Reshaping a nanobody against a Pseudoalteromonas LprI domain protein

The target was a lysozyme inhibitor LprI N-terminal domain-containing protein from Pseudoalteromonas, possibly just one domain of it: MMLSIFLIASLSADFHLAGKTSAGLILCENLNNKATLEKIKEYSKLYNELNSYLSSELESNSDLSNRFYSAQVDFINSFENADKDKSLDESLLTTEKCQIHINKANQLIKKFQ

The starting binder was a 122-residue nanobody: DVQLVESGGGSVQAGGSLRLSCAASGRTLIGFIVAWFRQAPGKEREFVVAIKTRRRVTSYADSVKGRFTISVDNAKDTVYLQMNSLKPEDTAVYYCAAKFGSNINSLDYQYWGLGTQVTVSS

Predicted complex (target, then binder):
Amino acid sequence: MMLSIFLIASLSADFHLAGKTSAGLILCENLNNKATLEKIKEYSKLYNELNSYLSSELESNSDLSNRFYSAQVDFINSFENADKDKSLDESLLTTEKCQIHINKANQLIKKFQ
Amino acid sequence: DVQLVESGGGSVQAGGSLRLSCAASGRTLIGFIVAWFRQAPGKEREFVVAIKTRRRVTSYADSVKGRFTISVDNAKDTVYLQMNSLKPEDTAVYYCAAKFGSNINSLDYQYWGLGTQVTVSS
């Protein structure tokens, strides 16, 4: 019981981070206009790879799925400029800031491999 | 969650034009891939066209290339499908679908509208 509770809490935190990281990678792929073609491909590759390792749980576990998708949506919304008709603030998606998402994606992929 | 509402369907003579709209409510479409699918009675649902809303990269089914044009107004979170040179074979219920992702060629869409009827008479 206690071990199961800790495992569920750890997985919940991992899926929250994965949701945020997946949003970051897609925003970087779409909105980092200074990224090289190779970097854009890296964002896309890591997004697809991360999701492939999580897809079974996202389909079958409603709590983990909710944690993942809520974090994804919340992260996207944190970039919205309400004064500009919900346009995203692209200045927050530099190559340097996008590297954080790459690093987190690689850490998560190692954990779920 | 994202709710997608299609509009602009109706009846038109062959050779005519219609413009469909897909409006998102609840969430922005920025960062999403949006597609149109269609389903004629007794047939399987088929892919028509998709767009990456910020890069505006598109993918069209061969049967509609040159006749249909997808576009997006990111400020309104609305995707449009301009359908020209319509044929009776285009008669179907048209569905808007969306997914958050990078693979424009996969068919794993997460959010679906209820559809809008398009009828093309001879």

The site was mostly helical. On the target, greasy Ile26, Leu27 and Ile76 lay alongside polar Asn30 and Ser44, aromatic Tyr47, and acidic Glu29 and Glu80. The nanobody, numbered sequentially rather than by an antibody scheme, reached it with all three CDR loops. Every structure and binding outcome here was computed, not measured.

Round 1. Relative to the starting design, S102G was predicted to weaken the interaction. The binder's Ser102, in CDR3, had rested against the target's Ser44 and hydrogen-bonded to it, whereas the variant could not be placed reliably. Glycine removes the side chain and loosens the backbone, and either may have mattered.

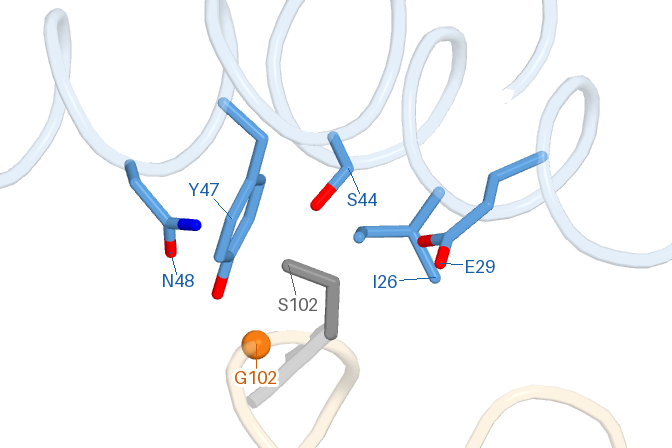
S102G overlaid on the earlier pose near target Ile26, Ser44 and Tyr47, with the old side chain gray, the new one orange and target residues blue. Only one of the repeated predictions is pictured each time, with dashes for its possible hydrogen bonds; the text follows the consensus of the predictions, so the two can differ.

Round 2. The S102I/Q110N form performed on a par with the current lead, still the starting design, in the predictions. Ile102 traded the hydrogen bond for packing against the target's Ile26, Glu29, Ser44 and Tyr47. Also in CDR3, Asn110 lost the faint touch Gln110 had made with target Tyr69, and Phe100 lost its backbone hydrogen bond to target Tyr47. Gains and losses may have cancelled, and neither substitution was kept.

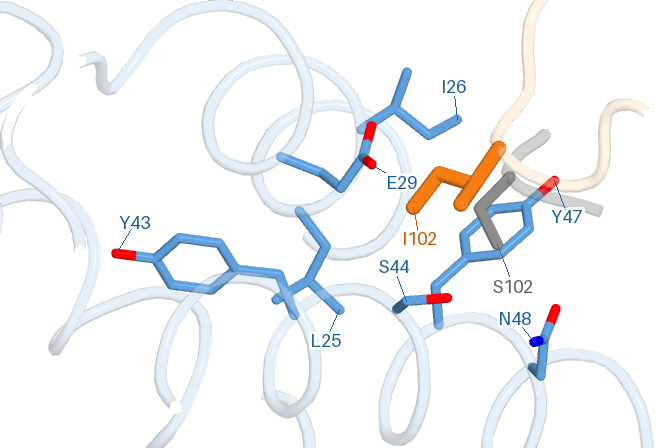
S102I beside target Ile26, Glu29, Ser44 and Tyr47.

Round 3. In simulations, the I30R/R55K variant was predicted to bind less favorably than the current lead and had no dependable pose. Ile30 in CDR1 had leaned on the target's Leu88, while Arg55 in CDR2 had hydrogen-bonded to target Asn33 and the backbone of Glu29 and Asn30. Lysine keeps the charge but not arginine's spread of donors, though the new charge at position 30 could equally have been responsible.

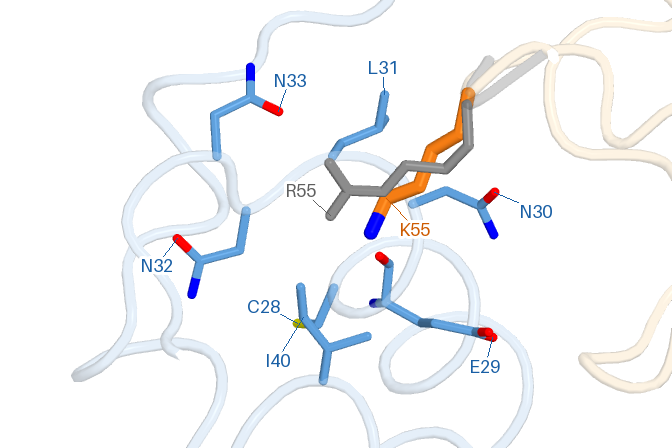
R55K overlaid on the earlier pose near target Glu29, Asn30 and Asn33.

Round 4. Predicted affinity following R54E/G101V/S102V turned out lower, with no clear binding mode. Arg54 in CDR2 had lain against the target's Asn30 and Leu31, and Gly101 had grazed Ile26 and Tyr47. An added acid may have suited this acidic site poorly, or adjacent valines may have cramped CDR3.

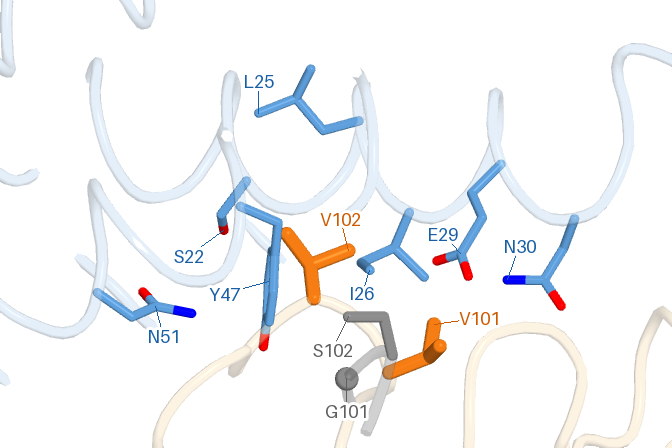
G101V and S102V overlaid on the earlier pose near target Ile26, Glu29 and Tyr47.

Round 5. Introducing F100Y/S102A/Q110R brought a predicted decline in binding, and the pose became uncertain. Phe100 had nestled among the target's Ala23, Ile26, Gln72 and Ile76, a largely nonpolar patch where a hydroxyl might go unpaired. Alanine also removed the group that had bonded to target Ser44, so the cause could not be singled out.

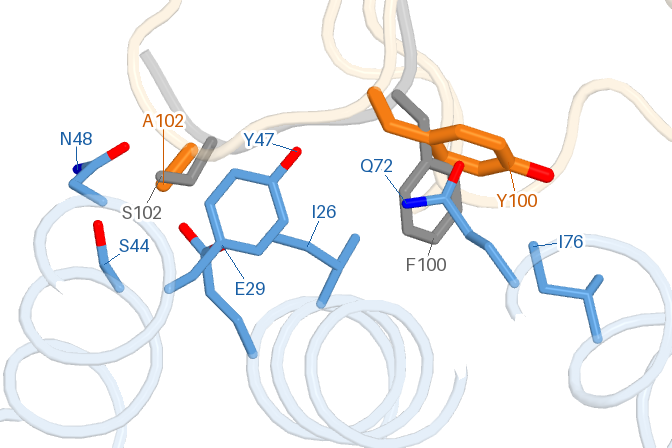
F100Y and S102A overlaid on the earlier pose near target Ile26, Ser44 and Ile76.

Round 6. G31E/K52F/R55K may have rendered the binder less potent than the current lead, according to the modelling, which found no convincing complex. Phenylalanine could not reproduce the salt bridge from Lys52 in CDR2 to target Glu29. Arg55 was again replaced, and an acid arrived where Gly31 in CDR1 had skimmed target Ile26. Any of these could have hurt.

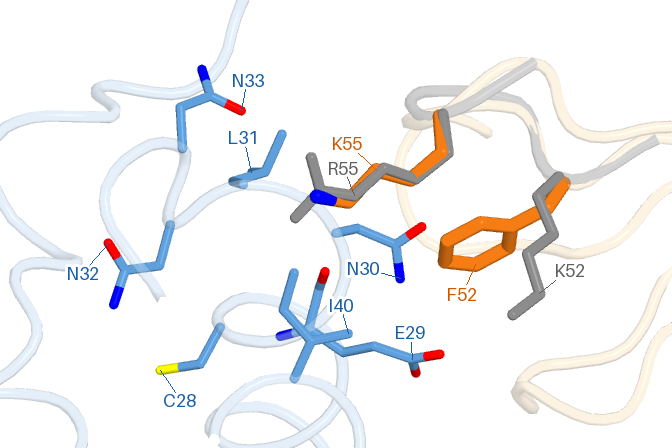
K52F and R55K overlaid on the earlier pose near target Glu29, Asn30 and Asn33.

Round 7. Relative to the current lead, L29S/F32Y/R54K made the predicted interaction stronger. In CDR1, neither Leu29 nor Phe32 had held a steady contact. In the shifted pose, Tyr32 packed against the target's Ile26, Leu27, Asn30, Ile76 and Glu80 and hydrogen-bonded to Glu80, while Ser29 brushed Asn77 and Glu80. Lys54 kept its predecessor's packing and added a salt bridge to Glu80. Engaging that acid plausibly outweighed Phe100's lost contacts with target Ala23 and Tyr47. All three substitutions were carried forward, with the credit shared.

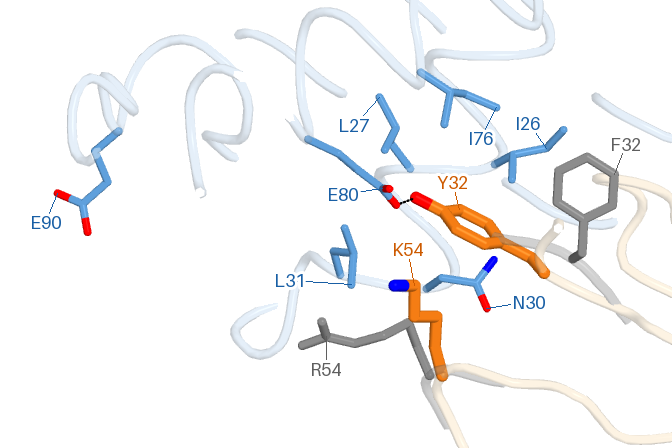
F32Y and R54K among target Ile26, Leu27, Asn30, Leu31 and Glu80.

Round 8. The N103D/D108P form was computed to perform better than the current lead and replaced it. Neither CDR3 position touched the target steadily before or after, so contacts did not explain the gain. Proline might have stiffened the loop usefully, but that was conjecture.

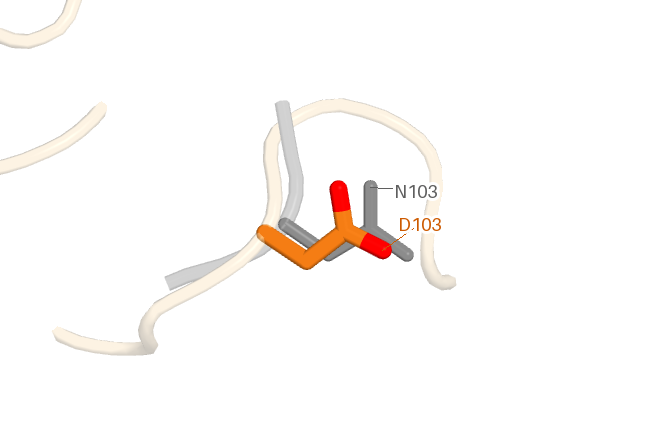
N103D, with no target residue close enough to be drawn.

Round 9. The F100I variant was modelled as binding far less favorably than the current lead. Phe100 had covered the target's Ile26, Val73 and Ile76, and isoleucine still reached Ile26 and Ile76, along with Gln72. Elsewhere Arg55 gained contacts, but Lys54 lost its salt bridge to target Glu80 and Gln110 lost a hydrogen bond to target Tyr69. This lone substitution suggested that hydrophobicity was not enough, and that the broad, flat ring helped seat the binder.

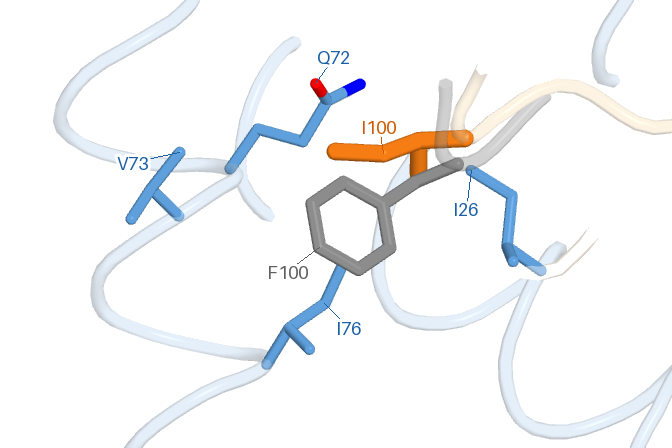
F100I against target Ile26, Gln72, Val73 and Ile76.

Round 10. Predicted affinity following Y32M/G101R turned out much lower, and no trustworthy pose emerged. Methionine lacked both the ring and the hydroxyl that Tyr32 had presented to the target's Ile26, Leu27, Asn30 and Glu80. Arginine may also have been too bulky where Gly101 passed target Ile26 and Tyr47.

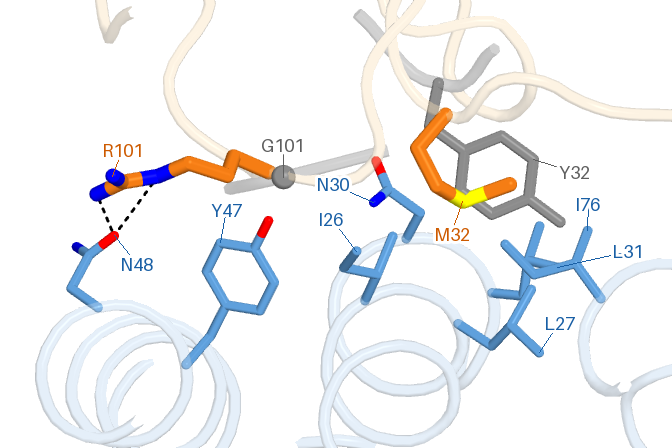
Y32M and G101R near target Ile26, Leu27, Asn30 and Tyr47.

Round 11. Introducing T28K/Y32F gave a steep drop in predicted binding and left the pose unresolved. Thr28 in CDR1 had only grazed target Asn77. Phenylalanine kept the ring at position 32 but lacked the hydroxyl for target Glu80, making that bond a reasonable suspect, although the lysine could not be cleared.

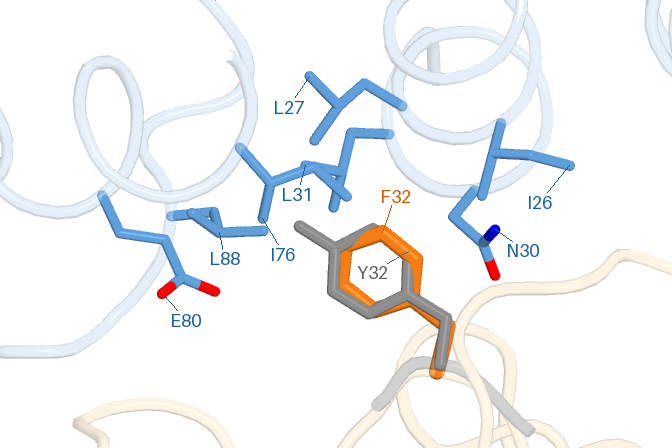
Y32F near target Ile26, Leu27, Asn30 and Glu80.

Round 12. S29Y was predicted to render the binder far less potent than the current lead. Ser29 had made only glancing contact with the target's Asn77 and Glu80, yet tyrosine left the complex without a credible arrangement. The position probably had little room for a large ring.

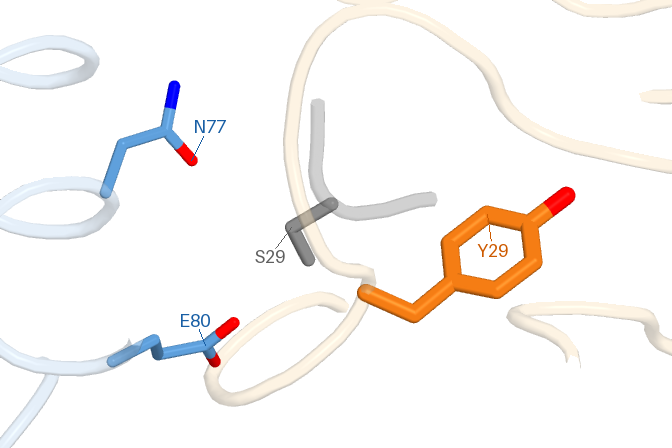
S29Y overlaid on the earlier pose near target Asn77 and Glu80.

Round 13. Relative to the current lead, R55H/S102R made the modelled interaction much weaker, with no reliable placement. Arg55 had reached the backbone of target Glu29 and rested on Asn30, a job the shorter, mostly neutral histidine might not manage. Meanwhile a long, charged arginine replaced the small serine against target Ser44. Their effects could not be separated.

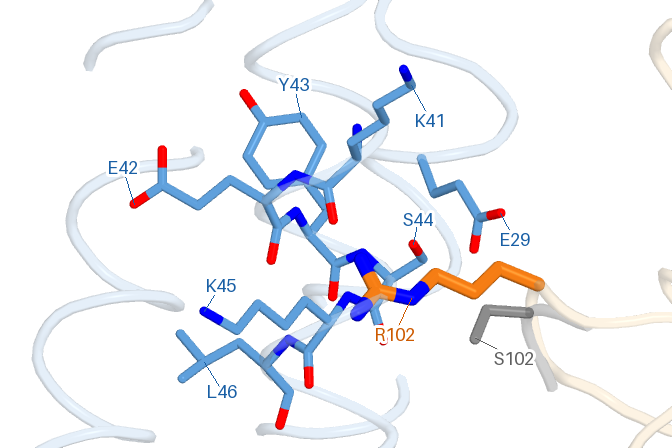
S102R overlaid on the earlier pose near target Glu29, Ser44 and Lys45.

Round 14. The R27T/S102R/Y111H form performed far worse than the current lead in the predictions, again without a firm pose. Arg27 in CDR1 had just reached target Asn81, and Tyr111 in CDR3 had packed against target Val73. Arginine at 102 was common to this round and the previous one, hinting at a poor fit, though it was never tested alone.

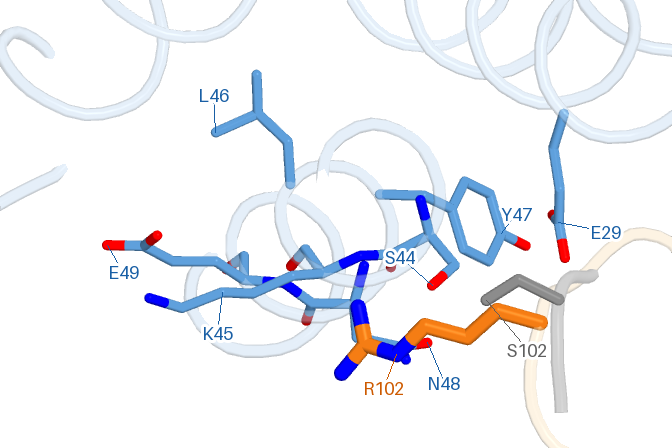
S102R overlaid on the earlier pose near target Glu29, Ser44 and Tyr47.

Round 15. In simulations, the R27K/Y32F/F100E variant was predicted to bind much less favorably than the current lead and could not be positioned with confidence. The swap at 27 was conservative, but position 32 again lost its hydroxyl, and glutamate replaced the ring facing the target's Ile26, Val73 and Ile76. Burying a charge on such a greasy surface is usually costly.

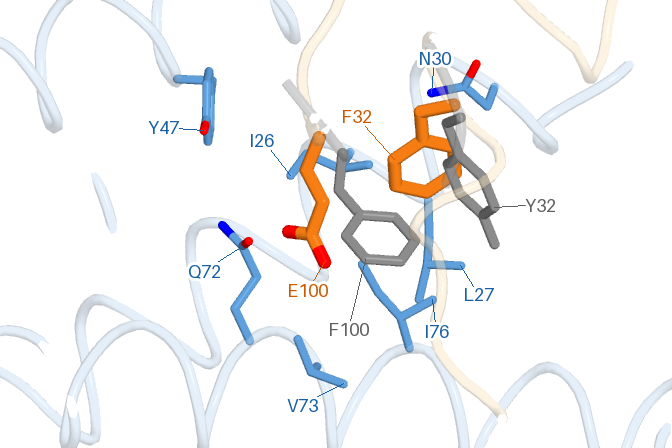
Y32F and F100E overlaid on the earlier pose near target Ile26, Leu27, Val73 and Ile76.

Round 16. Predicted affinity following S102T turned out essentially unchanged. Where serine had touched only target Ser44, threonine hydrogen-bonded to it and also reached Ile26, Glu29 and Tyr47, and the Gly101 backbone bonded to target Asn30. Losing the binder's Lys54 salt bridge and Gln110 hydrogen bond may have offset this, and the lead stayed as it was.

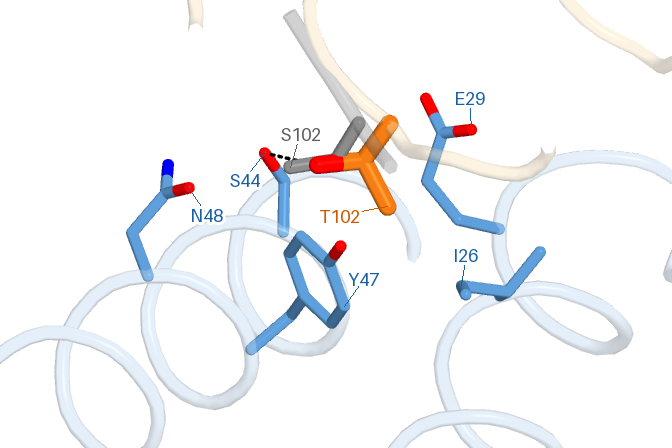
S102T among target Ile26, Glu29, Ser44 and Tyr47.

Round 17. Introducing S102I improved predicted binding, and the substitution was kept. Isoleucine extended serine's packing on target Ser44 to Ile26, Glu29 and Tyr47. As the pose shifted, the binder's Ser29 hydrogen-bonded to Glu80 and its Gly101 backbone to Asn30, while the Lys54 salt bridge, the Gln110 hydrogen bond and Phe100's contact with Ile26 disappeared. Threonine had touched the same residues, so isoleucine's larger nonpolar surface may have made the difference. The tie in round 2 had involved another background and an accompanying Q110N.

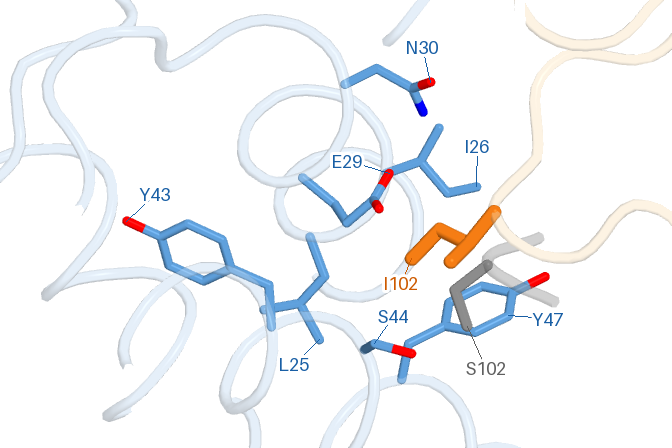
S102I among target Ile26, Glu29, Ser44 and Tyr47.

The best design overall carried L29S/F32Y/R54K/S102I/N103D/D108P. It was predicted to bind far better than the start, with moderate confidence in its interface.

Final sequence: DVQLVESGGGSVQAGGSLRLSCAASGRTSIGYIVAWFRQAPGKEREFVVAIKTKRRVTSYADSVKGRFTISVDNAKDTVYLQMNSLKPEDTAVYYCAAKFGIDINSLPYQYWGLGTQVTVSS

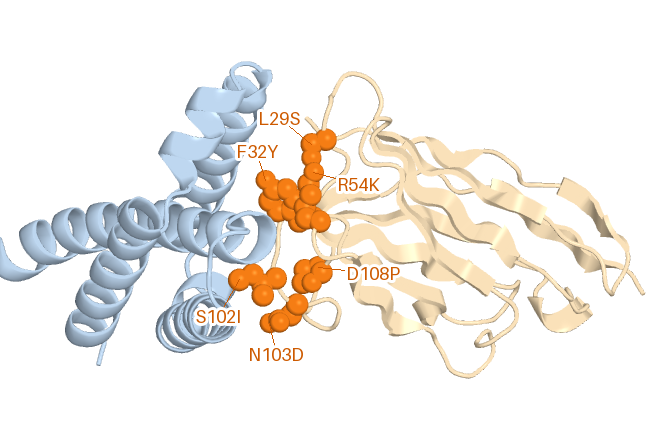
The final complex, with the target pale blue, the binder pale orange and side chains that differ from the start as orange spheres.

What did this target want? The predictions favored hydrophobic packing bordered by partners for its two glutamates. In CDR1, that meant tyrosine at 32, covering target Ile26, Leu27 and Asn30 and bonding to Glu80, with a small serine at 29 bonding to the same acid. In CDR2, Lys52 paired with target Glu29, Lys54 rested on Leu31, and Arg55 bonded to Asn33 and the Glu29 backbone. In CDR3, they favored phenylalanine at 100 against target Ile76, glycine at 101 beside Asn30, and isoleucine at 102 against Ile26 and Tyr47. Asp103 and Pro108 helped as a pair, for reasons that stayed unclear.

The clearest things to avoid, each predicted to hurt on its own, were tyrosine at 29, isoleucine in place of the ring at 100, and glycine at 102. Removing the hydroxyl at 32, replacing Lys52 or Arg55, enlarging Gly101, and putting a charge at 100 or 102 also looked unfavorable, but only ever in combination with other substitutions.